# Side-chain swaps in a minibinder against a MORN repeat protein

The binder covers a surface of strands and connecting loops on a MORN repeat-containing protein from Burkholderiaceae, where aliphatic side chains and tyrosines lie among charged residues. It is a 64-residue minibinder that meets this surface mainly through its first and third helices. All structures and outcomes here are computed predictions, untested by experiment.

Target sequence: MKNGRHESNGTVEYYKDDKLHRDDGPAIIDNDGYKIWYKHGVIHRLNGPAVEGPEGDKAYYVNGKLHNENGPALINKFGKEEWHIEGIRYTEQEFNAKTKLASIKCFGSDTTKQRANQQTKSIDR

Starting binder: QSEAESRLRNEGFRLAKQLRRGEISEREFADALVEARERIQRESGEPVPKEIVHEFLFLFTPNQ

The two are predicted to dock like this:
């Protein structure tokens, strides 16, 4: 059963029970500067991008789905951006509207149950 | 996330490494991702979203 740190050809990988996994850092550190976070074989990071590239490219994943409530979930090295929440893609305008409501509620609103329902309707088509 | 989706993502990063090393072209990378998705769908019996292929193309072949 594969566990712990493994290095081959300048690439470092971390495993737990045969699955890519690391609690306190990237589970893959590639020799060309890419870093990828995994939890129990699933791409995942709560406080930052789960894929970090050497040229500013990055991707945010939570539990295997593109997800970033604080900005774009995909950013390529030329600065092109896409917005995703819980695996659902939004236009920039839709994202801003959705996250502005969440931000307002975090700062003292009692209404806390206006998540995803409206956005799911606009995306399911 | 299903195991089939995780398989495709793992394959995608492996292919992206080949692309970065110049071992395959951007066209070969795209074709390999499409083929991998189709193969994994057949083997797993579960649908695998095309959006995962888009994620890799967006991130690793941004000149298109």
């Amino acid at each position: 059963m594969k566990n712990g740190r493994h290095e081959s050809n300048g690439t470092v990988e971390y495993y737990k029970d045969d699955k890519l996994h690391r609690d306190d850092g990237p589970a893959i550190i590639d020799n060309d500067g890419y870093k990828i976070w995994y939890k129990h074989g699933v791409i995942h990071r709560l406080n930052g991008p789960a894929v970090e590239g050497p040229e500013g490219d990055k991707a945010y994943y939570v539990n295997g789905k593109l997800h970033n409530e604080n900005g774009p979930a995909l950013i390529n090295k030329f600065g092109k951006e896409e917005w995703h929440i819980e695996g659902i893609r939004y236009t920039e305008q839709e994202f801003n509207a959705k996250t502005k409501l969440a931000s307002i509620k975090c700062f003292g609103s009692d209404t806390t149950k206006q998540r995803a329902n409206q956005q799911t309707k606009s995306i399911d088509r | 996330q299903s195991e089939a989706e995780s398989r495709l993502r793992n394959e995608g990063f492996r292919l992206a490494k080949q692309l970065r090393r110049g071992e395959i072209s951007e066209r070969e990378f795209a074709d390999a991702l499409v083929e991998a998705r189709e193969r994994i769908q057949r083997e797993s019996g579960e649908p695998v979203p095309k959006e995962i292929v888009h994620e890799f193309l967006f991130l690793f072949t941004p000149n298109q």

Every swap is in the binder. Each mutant is made from the running best and compared with it, beginning with the starting binder.

## Helix 3 and the acidic patch

With L59->M and P62->S, predicted binding improves, and both are carried forward. In helix 3, M59 keeps leucine's contact with target A59 and adds D57, K58 and L74. In the following loop, S62 retains target F78 but leaves N76 and K77. Methionine's longer reach may explain the gain, but this mutant does not separate the swaps.

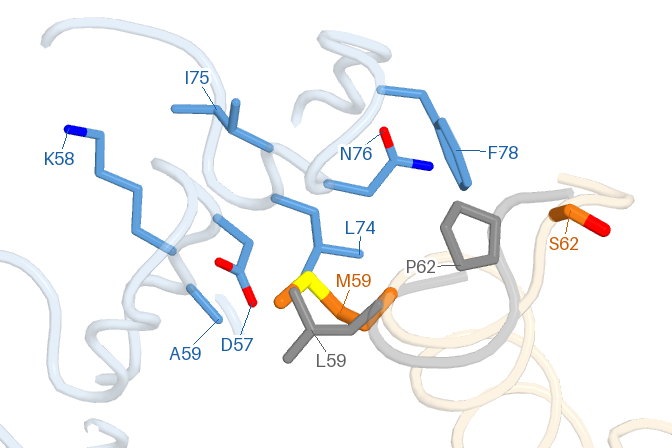
L59->M and P62->S near target D57, K58, A59, L74 and F78, with old side chains gray, new ones orange and target residues blue. In every panel, a dashed line is a polar contact in that particular model; only those that persist from model to model count as bonds in the text.

Against the running best, the F58->Y and M59->Y mutant ranks lower for predicted binding. Y58 hydrogen-bonds to the backbone of target E81, while Y59 bonds to target D57 and K58 but leaves A59. Despite the added bonds, a rigid ring may fit position 59 less well than methionine.

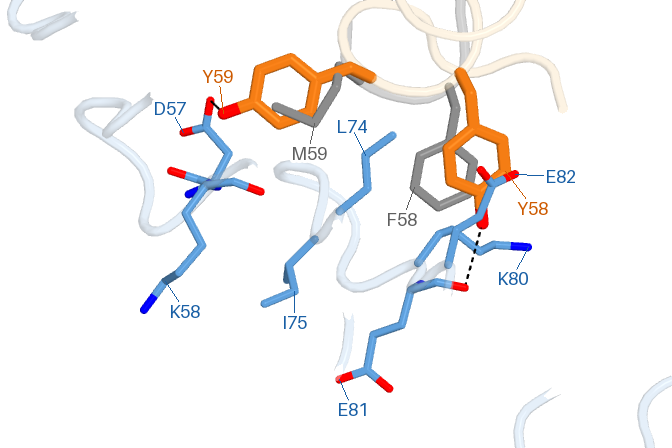
F58->Y and M59->Y with target D57, K58, L74 and E81.

Consider R20->K, in helix 1. It is predicted to hurt binding severely. Arginine forms salt bridges with target D30 and D32 and rests against Y34, whereas lysine pairs with target E55 instead. Positive charge alone seems insufficient, and this acidic patch may need arginine's broad guanidinium group.

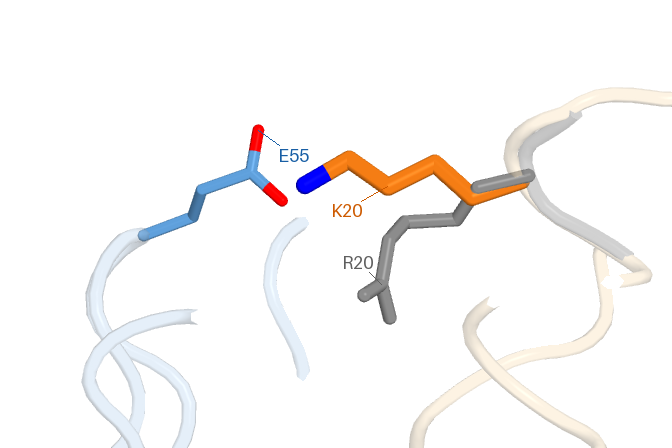
R20->K with target E55, the old binder overlaid on the new pose.

After F58->E and F60->L, predicted affinity is far lower. E58 gives up packing against target L74 and K80 and puts a negative charge beside E82, while L60 only grazes target Y34. The binder also shifts position. Repulsion and lost packing may both contribute.

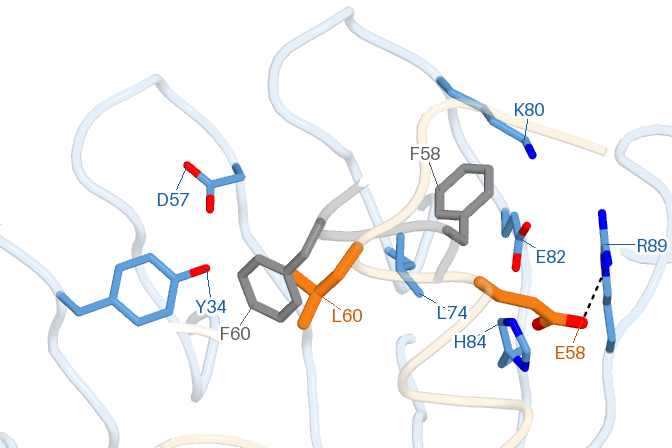
F58->E and F60->L with target Y34, L74, K80 and E82.

## Helix 1, the hydrophobic strands and the binder's tail

With R9->Q, the binder is predicted to hold the target more firmly, and the swap is kept. This helix 1 residue still hydrogen-bonds to the backbone of target G64 but lies against I43 instead of Y61. A shorter, neutral side chain may suit that hydrophobic neighbour.

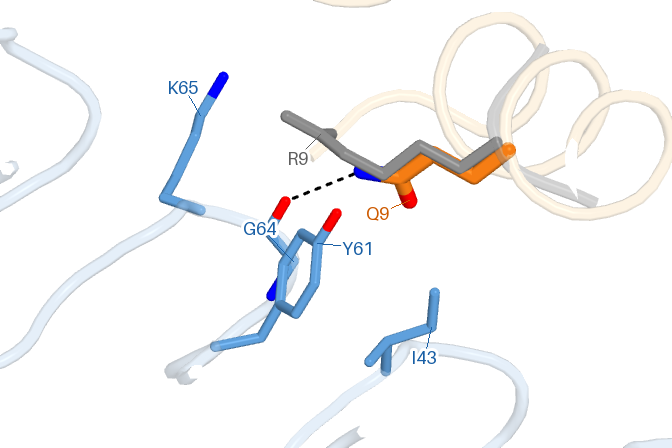
R9->Q with target I43, Y61 and G64.

With R20->D and F58->Y, modelled binding weakens sharply. Y58 again bonds to the backbone of target E81. D20 bonds to target Y34 but replaces the salt bridges with a like charge near D32, and binder K17 loses its bridge to target D30. Charge reversal is the likely cause.

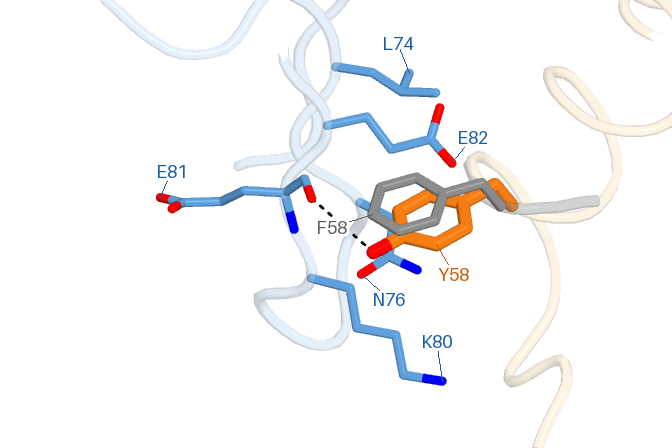
F58->Y with target L74, N76, K80, E81 and E82.

Compared with the running best, the N10->I and F13->W mutant ranks far lower for predicted binding. I10 trades a hydrogen bond to target Y38 for packing against L20 and Y38. W13 keeps target I36, I43 and V51 and adds Y34, while binder Q9 loses target I43. Tryptophan may crowd the site, but the contacts do not clearly explain the drop.

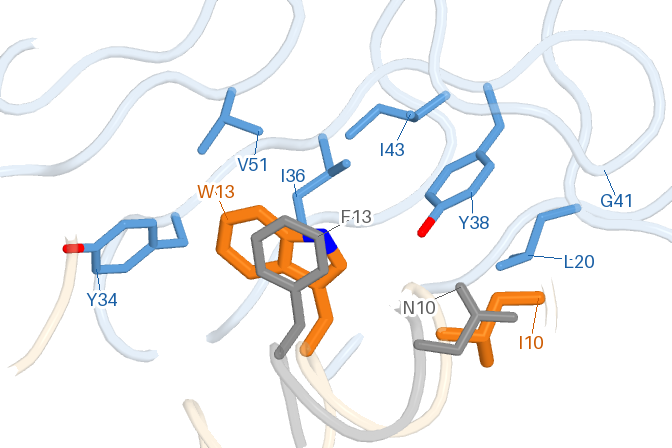
N10->I and F13->W with target L20, Y34, I36, Y38, I43 and V51.

Take F13->R with R20->M. The pair is predicted to impair binding greatly. R13 leaves the hydrophobic cluster of target I36, I43 and V51 for I28 and a salt bridge with D30. M20 touches target D32 and Y34 but cannot pair charges. The new bridge apparently does not repay these losses.

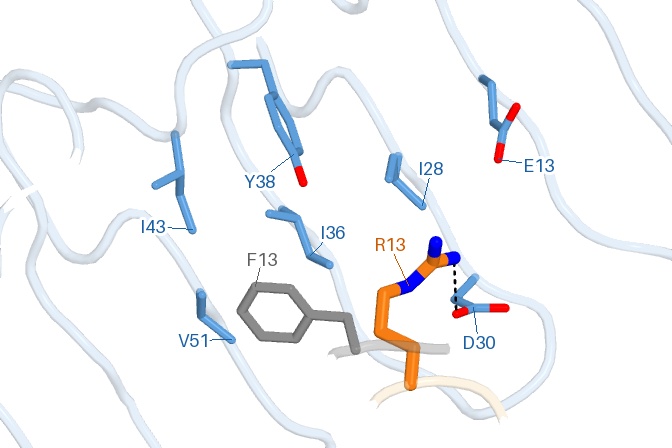
F13->R with target I28, D30, I36, I43 and V51.

After S62->P, computed affinity is about the same, so serine stays. Either residue sits against target F78. This reversion points to L59->M as the source of the earlier gain.

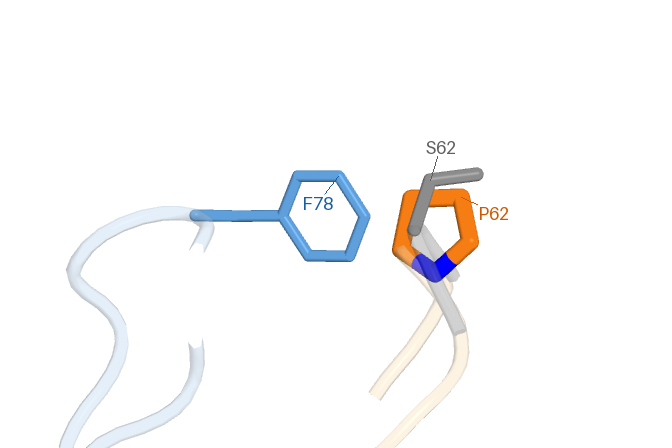
S62->P with target F78.

With F13->Y and M59->D, the binder is expected to hold the target far less firmly. Y13 keeps its hydrophobic contacts and bonds to target Y61. D59 loses target A59 and brings its charge near D57. That repulsion is a plausible cause, although burying the tyrosine hydroxyl could also be costly.

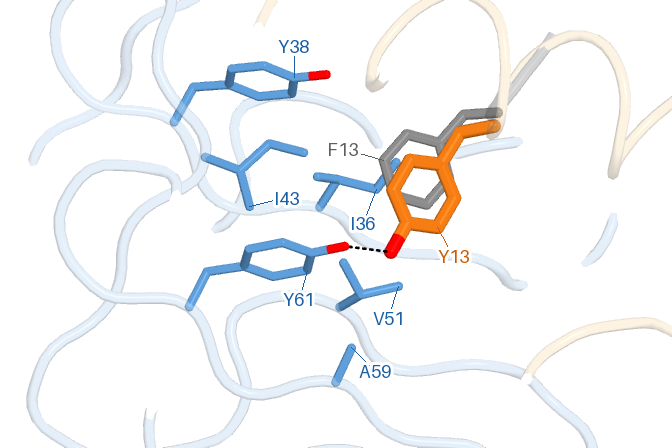
F13->Y with target I36, I43, V51 and Y61.

## The flanks of the interface

With N10->L and H54->R, predicted binding improves, and both join the running best. L10 exchanges the hydrogen bond to target Y38 for hydrophobic contact with L20. In helix 3, where histidine has no steady partner, R54 forms a salt bridge with target E82, albeit near R89. Binder R14 also pairs with target E13. Either swap could be responsible.

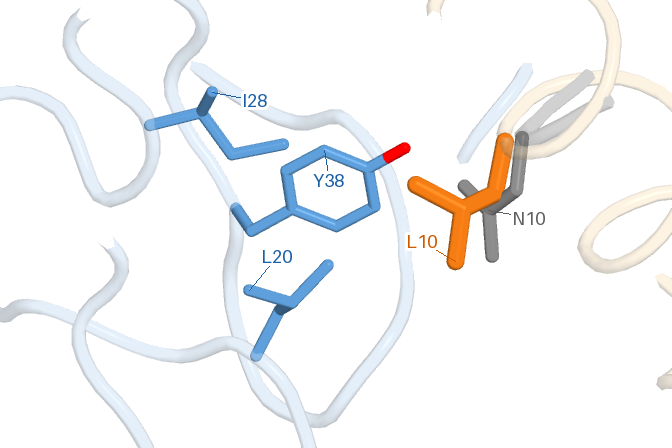
N10->L with target L20, I28 and Y38.

Benchmarked against the running best, the Q9->Y and L10->N mutant ranks far lower for modelled binding. Y9 lies against target Y61, losing I43 and the G64 backbone bond, while N10 returns from target L20 to Y38. Binder R14 loses its bridge, and binder K17 its bond to target T11, suggesting a wider disturbance along helix 1.

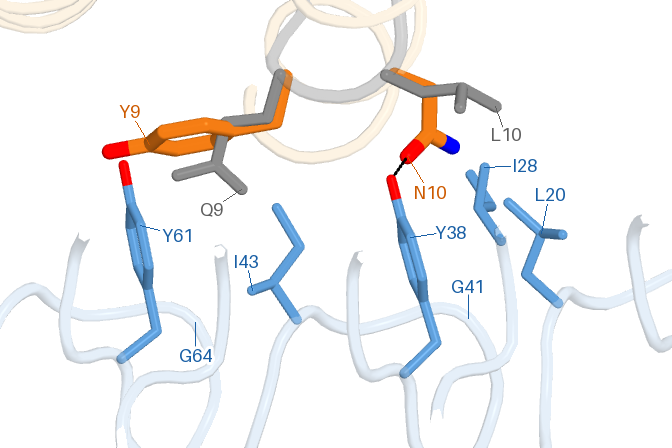
Q9->Y and L10->N with target L20, Y38, I43, Y61 and G64.

Consider F58->Y alone. It leaves predicted binding essentially unchanged and is not kept. The ring retains its partners and adds the backbone bond to target E81. The earlier losses involving Y58 therefore probably come from the accompanying swaps, M59->Y and R20->D.

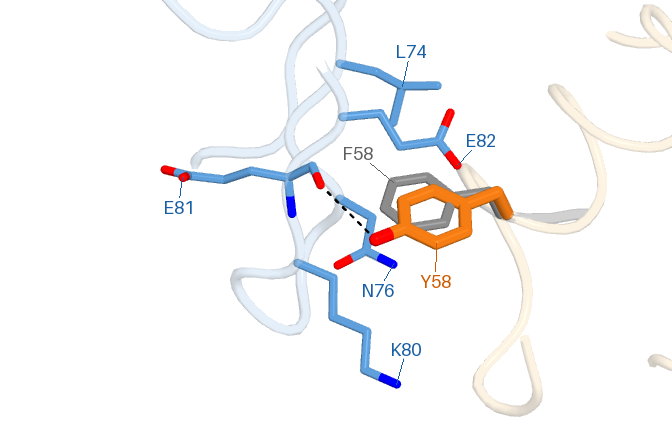
F58->Y beside target L74, K80, E81 and E82.

After Q9->Y and R54->H, predicted affinity is lower. Y9 touches target I43 and Y61 but lacks the G64 bond. H54 meets target E82 through a hydrogen bond and packing instead of a salt bridge, and binder R14 parts from target E13. The lost polar contacts may outweigh the added packing.

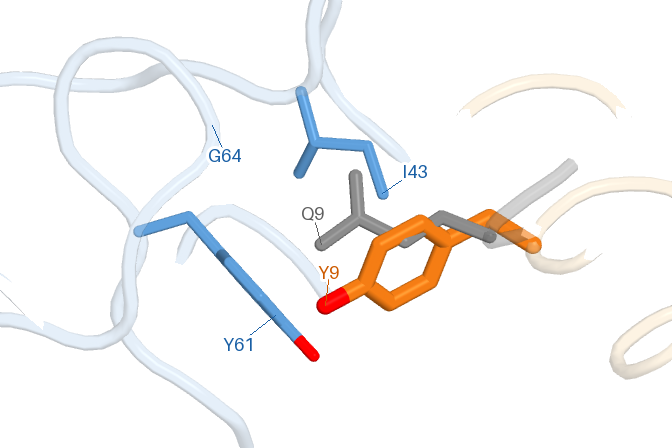
Q9->Y with target I43, Y61 and G64.

With A32->R and R54->Y, the modelled binder holds the target about as firmly, and neither swap is kept. Binder position 32, in helix 2, has no stable target contact before or after. Y54 gives up the bridge to target E82, which thus appears dispensable.

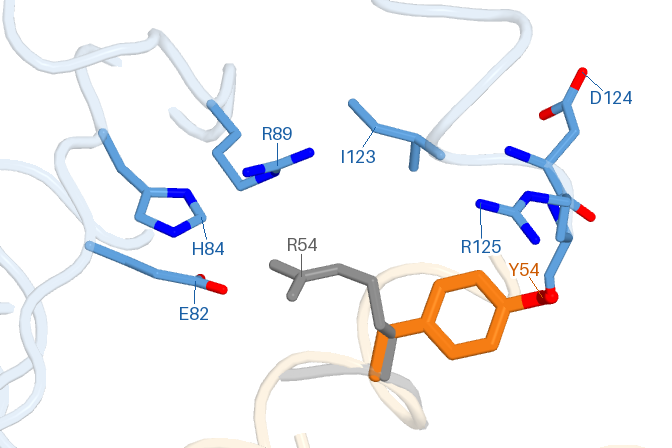
R54->Y with target E82, H84 and R89.

With F58->N, predicted binding holds steady, and phenylalanine stays. N58 loses target L74 but keeps its backbone bond to N76, still touches K80 and E82, and hydrogen-bonds to E82. Polar contact may compensate for the missing ring.

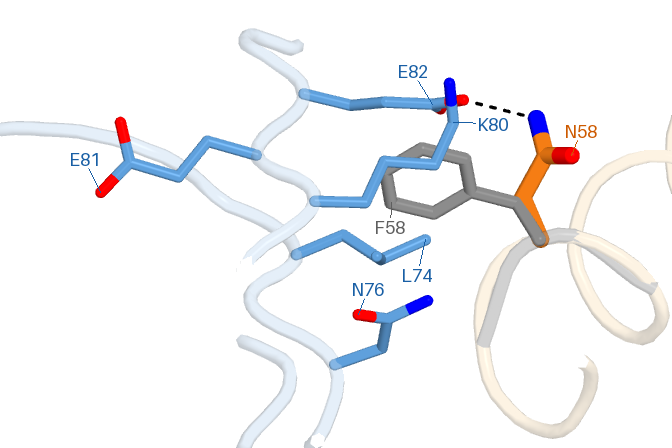
F58->N with target L74, N76, K80 and E82.

Set against the running best, the R54->A mutant ranks about equally for predicted binding and is not adopted. Alanine loses the bridge to target E82 and finds no replacement. Nearby target R89 may offset that bridge's value, which suggests N10->L matters more than H54->R in their joint gain.

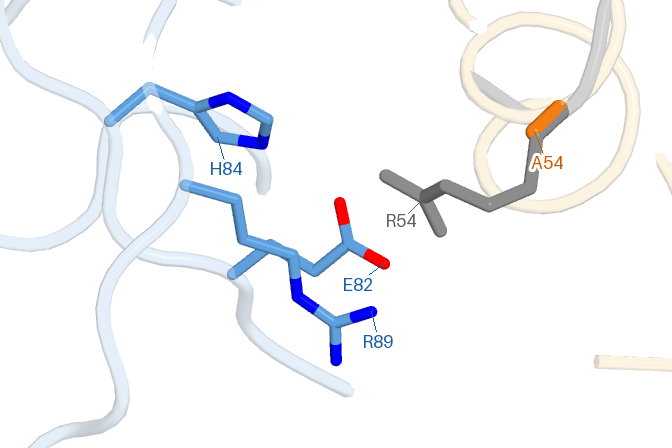
R54->A with target E82, H84 and R89.

Take R54->W with M59->N. Together they are predicted to weaken binding greatly. W54 has no lasting target contact, and N59 keeps target L74 but loses A59. Since binder position 54 tolerates alanine and tyrosine, the shorter, polar residue at 59 is the likelier cause.

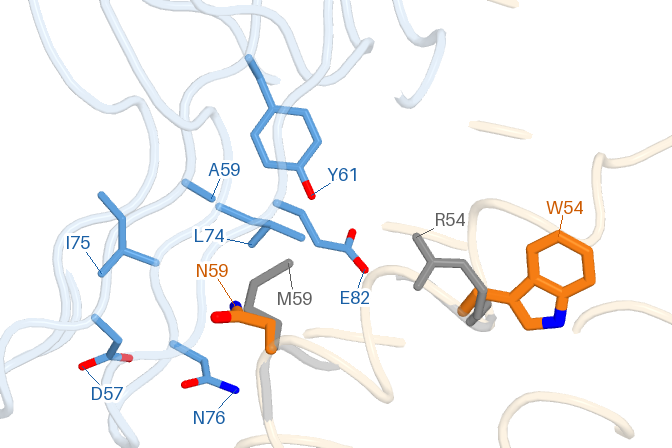
R54->W and M59->N with target A59, L74 and E82.

After S6->E and Q9->Y, expected affinity is lower. In helix 1, where serine only brushes target G41 and V42, E6 lies against V42 and forms a salt bridge with K19. Y9 again lacks the bond to target G64, and binder R14 loses target E13. The new bridge apparently cannot compensate.

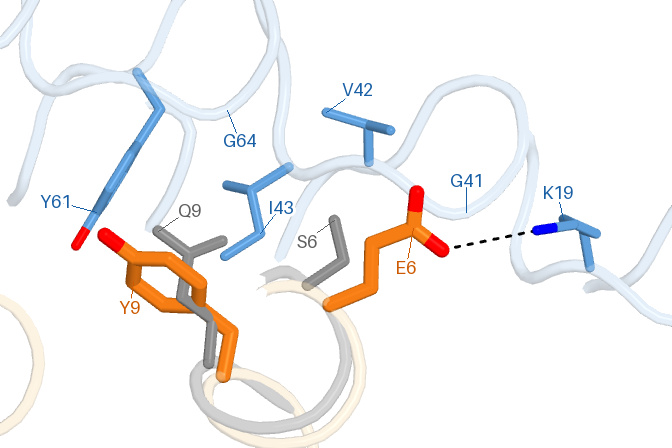
S6->E and Q9->Y with target K19, V42, I43, Y61 and G64.

## The whole interface

The best design carries R9->Q, N10->L, H54->R, L59->M and P62->S. Its predicted binding is far better than that of the starting binder, and its interface is modelled with confidence.

Final binder: QSEAESRLQLEGFRLAKQLRRGEISEREFADALVEARERIQRESGEPVPKEIVREFLFMFTSNQ

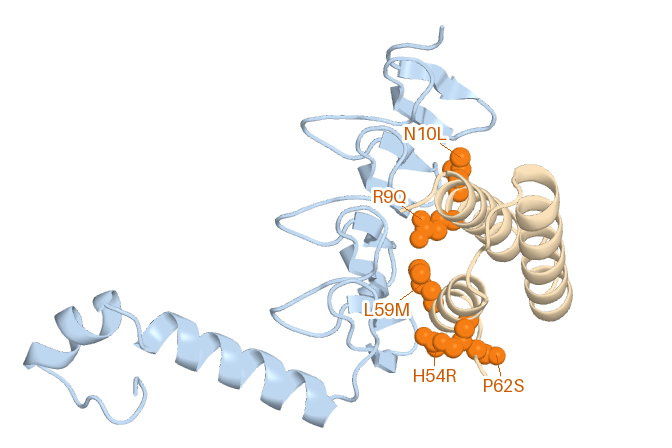
The final complex, with the target pale blue, the binder pale orange and side chains that differ from the start as orange spheres.

On helix 1, the predictions favor arginine at position 20 for target D30 and D32, and even lysine is a poor substitute. They favor glutamine at 9, which reaches both target I43 and the G64 backbone. Phenylalanine at 13, on target I36, I43 and V51, and leucine at 10, against target L20, also appear preferred, though that evidence comes from paired swaps.

On helix 3, they favor flexible, hydrophobic methionine at 59 against target A59 and L74. Binder position 58 accepts phenylalanine, tyrosine or asparagine, all of which keep the backbone bond to target N76. Binder position 54 is permissive, and 62 in the tail takes serine or proline.

The predictions argue against acidic side chains at binder positions 20, 58 and 59, which face target D32, E82 and D57, respectively. Mutants with tyrosine at 9, tyrosine or asparagine at 59, or a larger or more polar residue at 13 also rank lower, although each carries a second swap.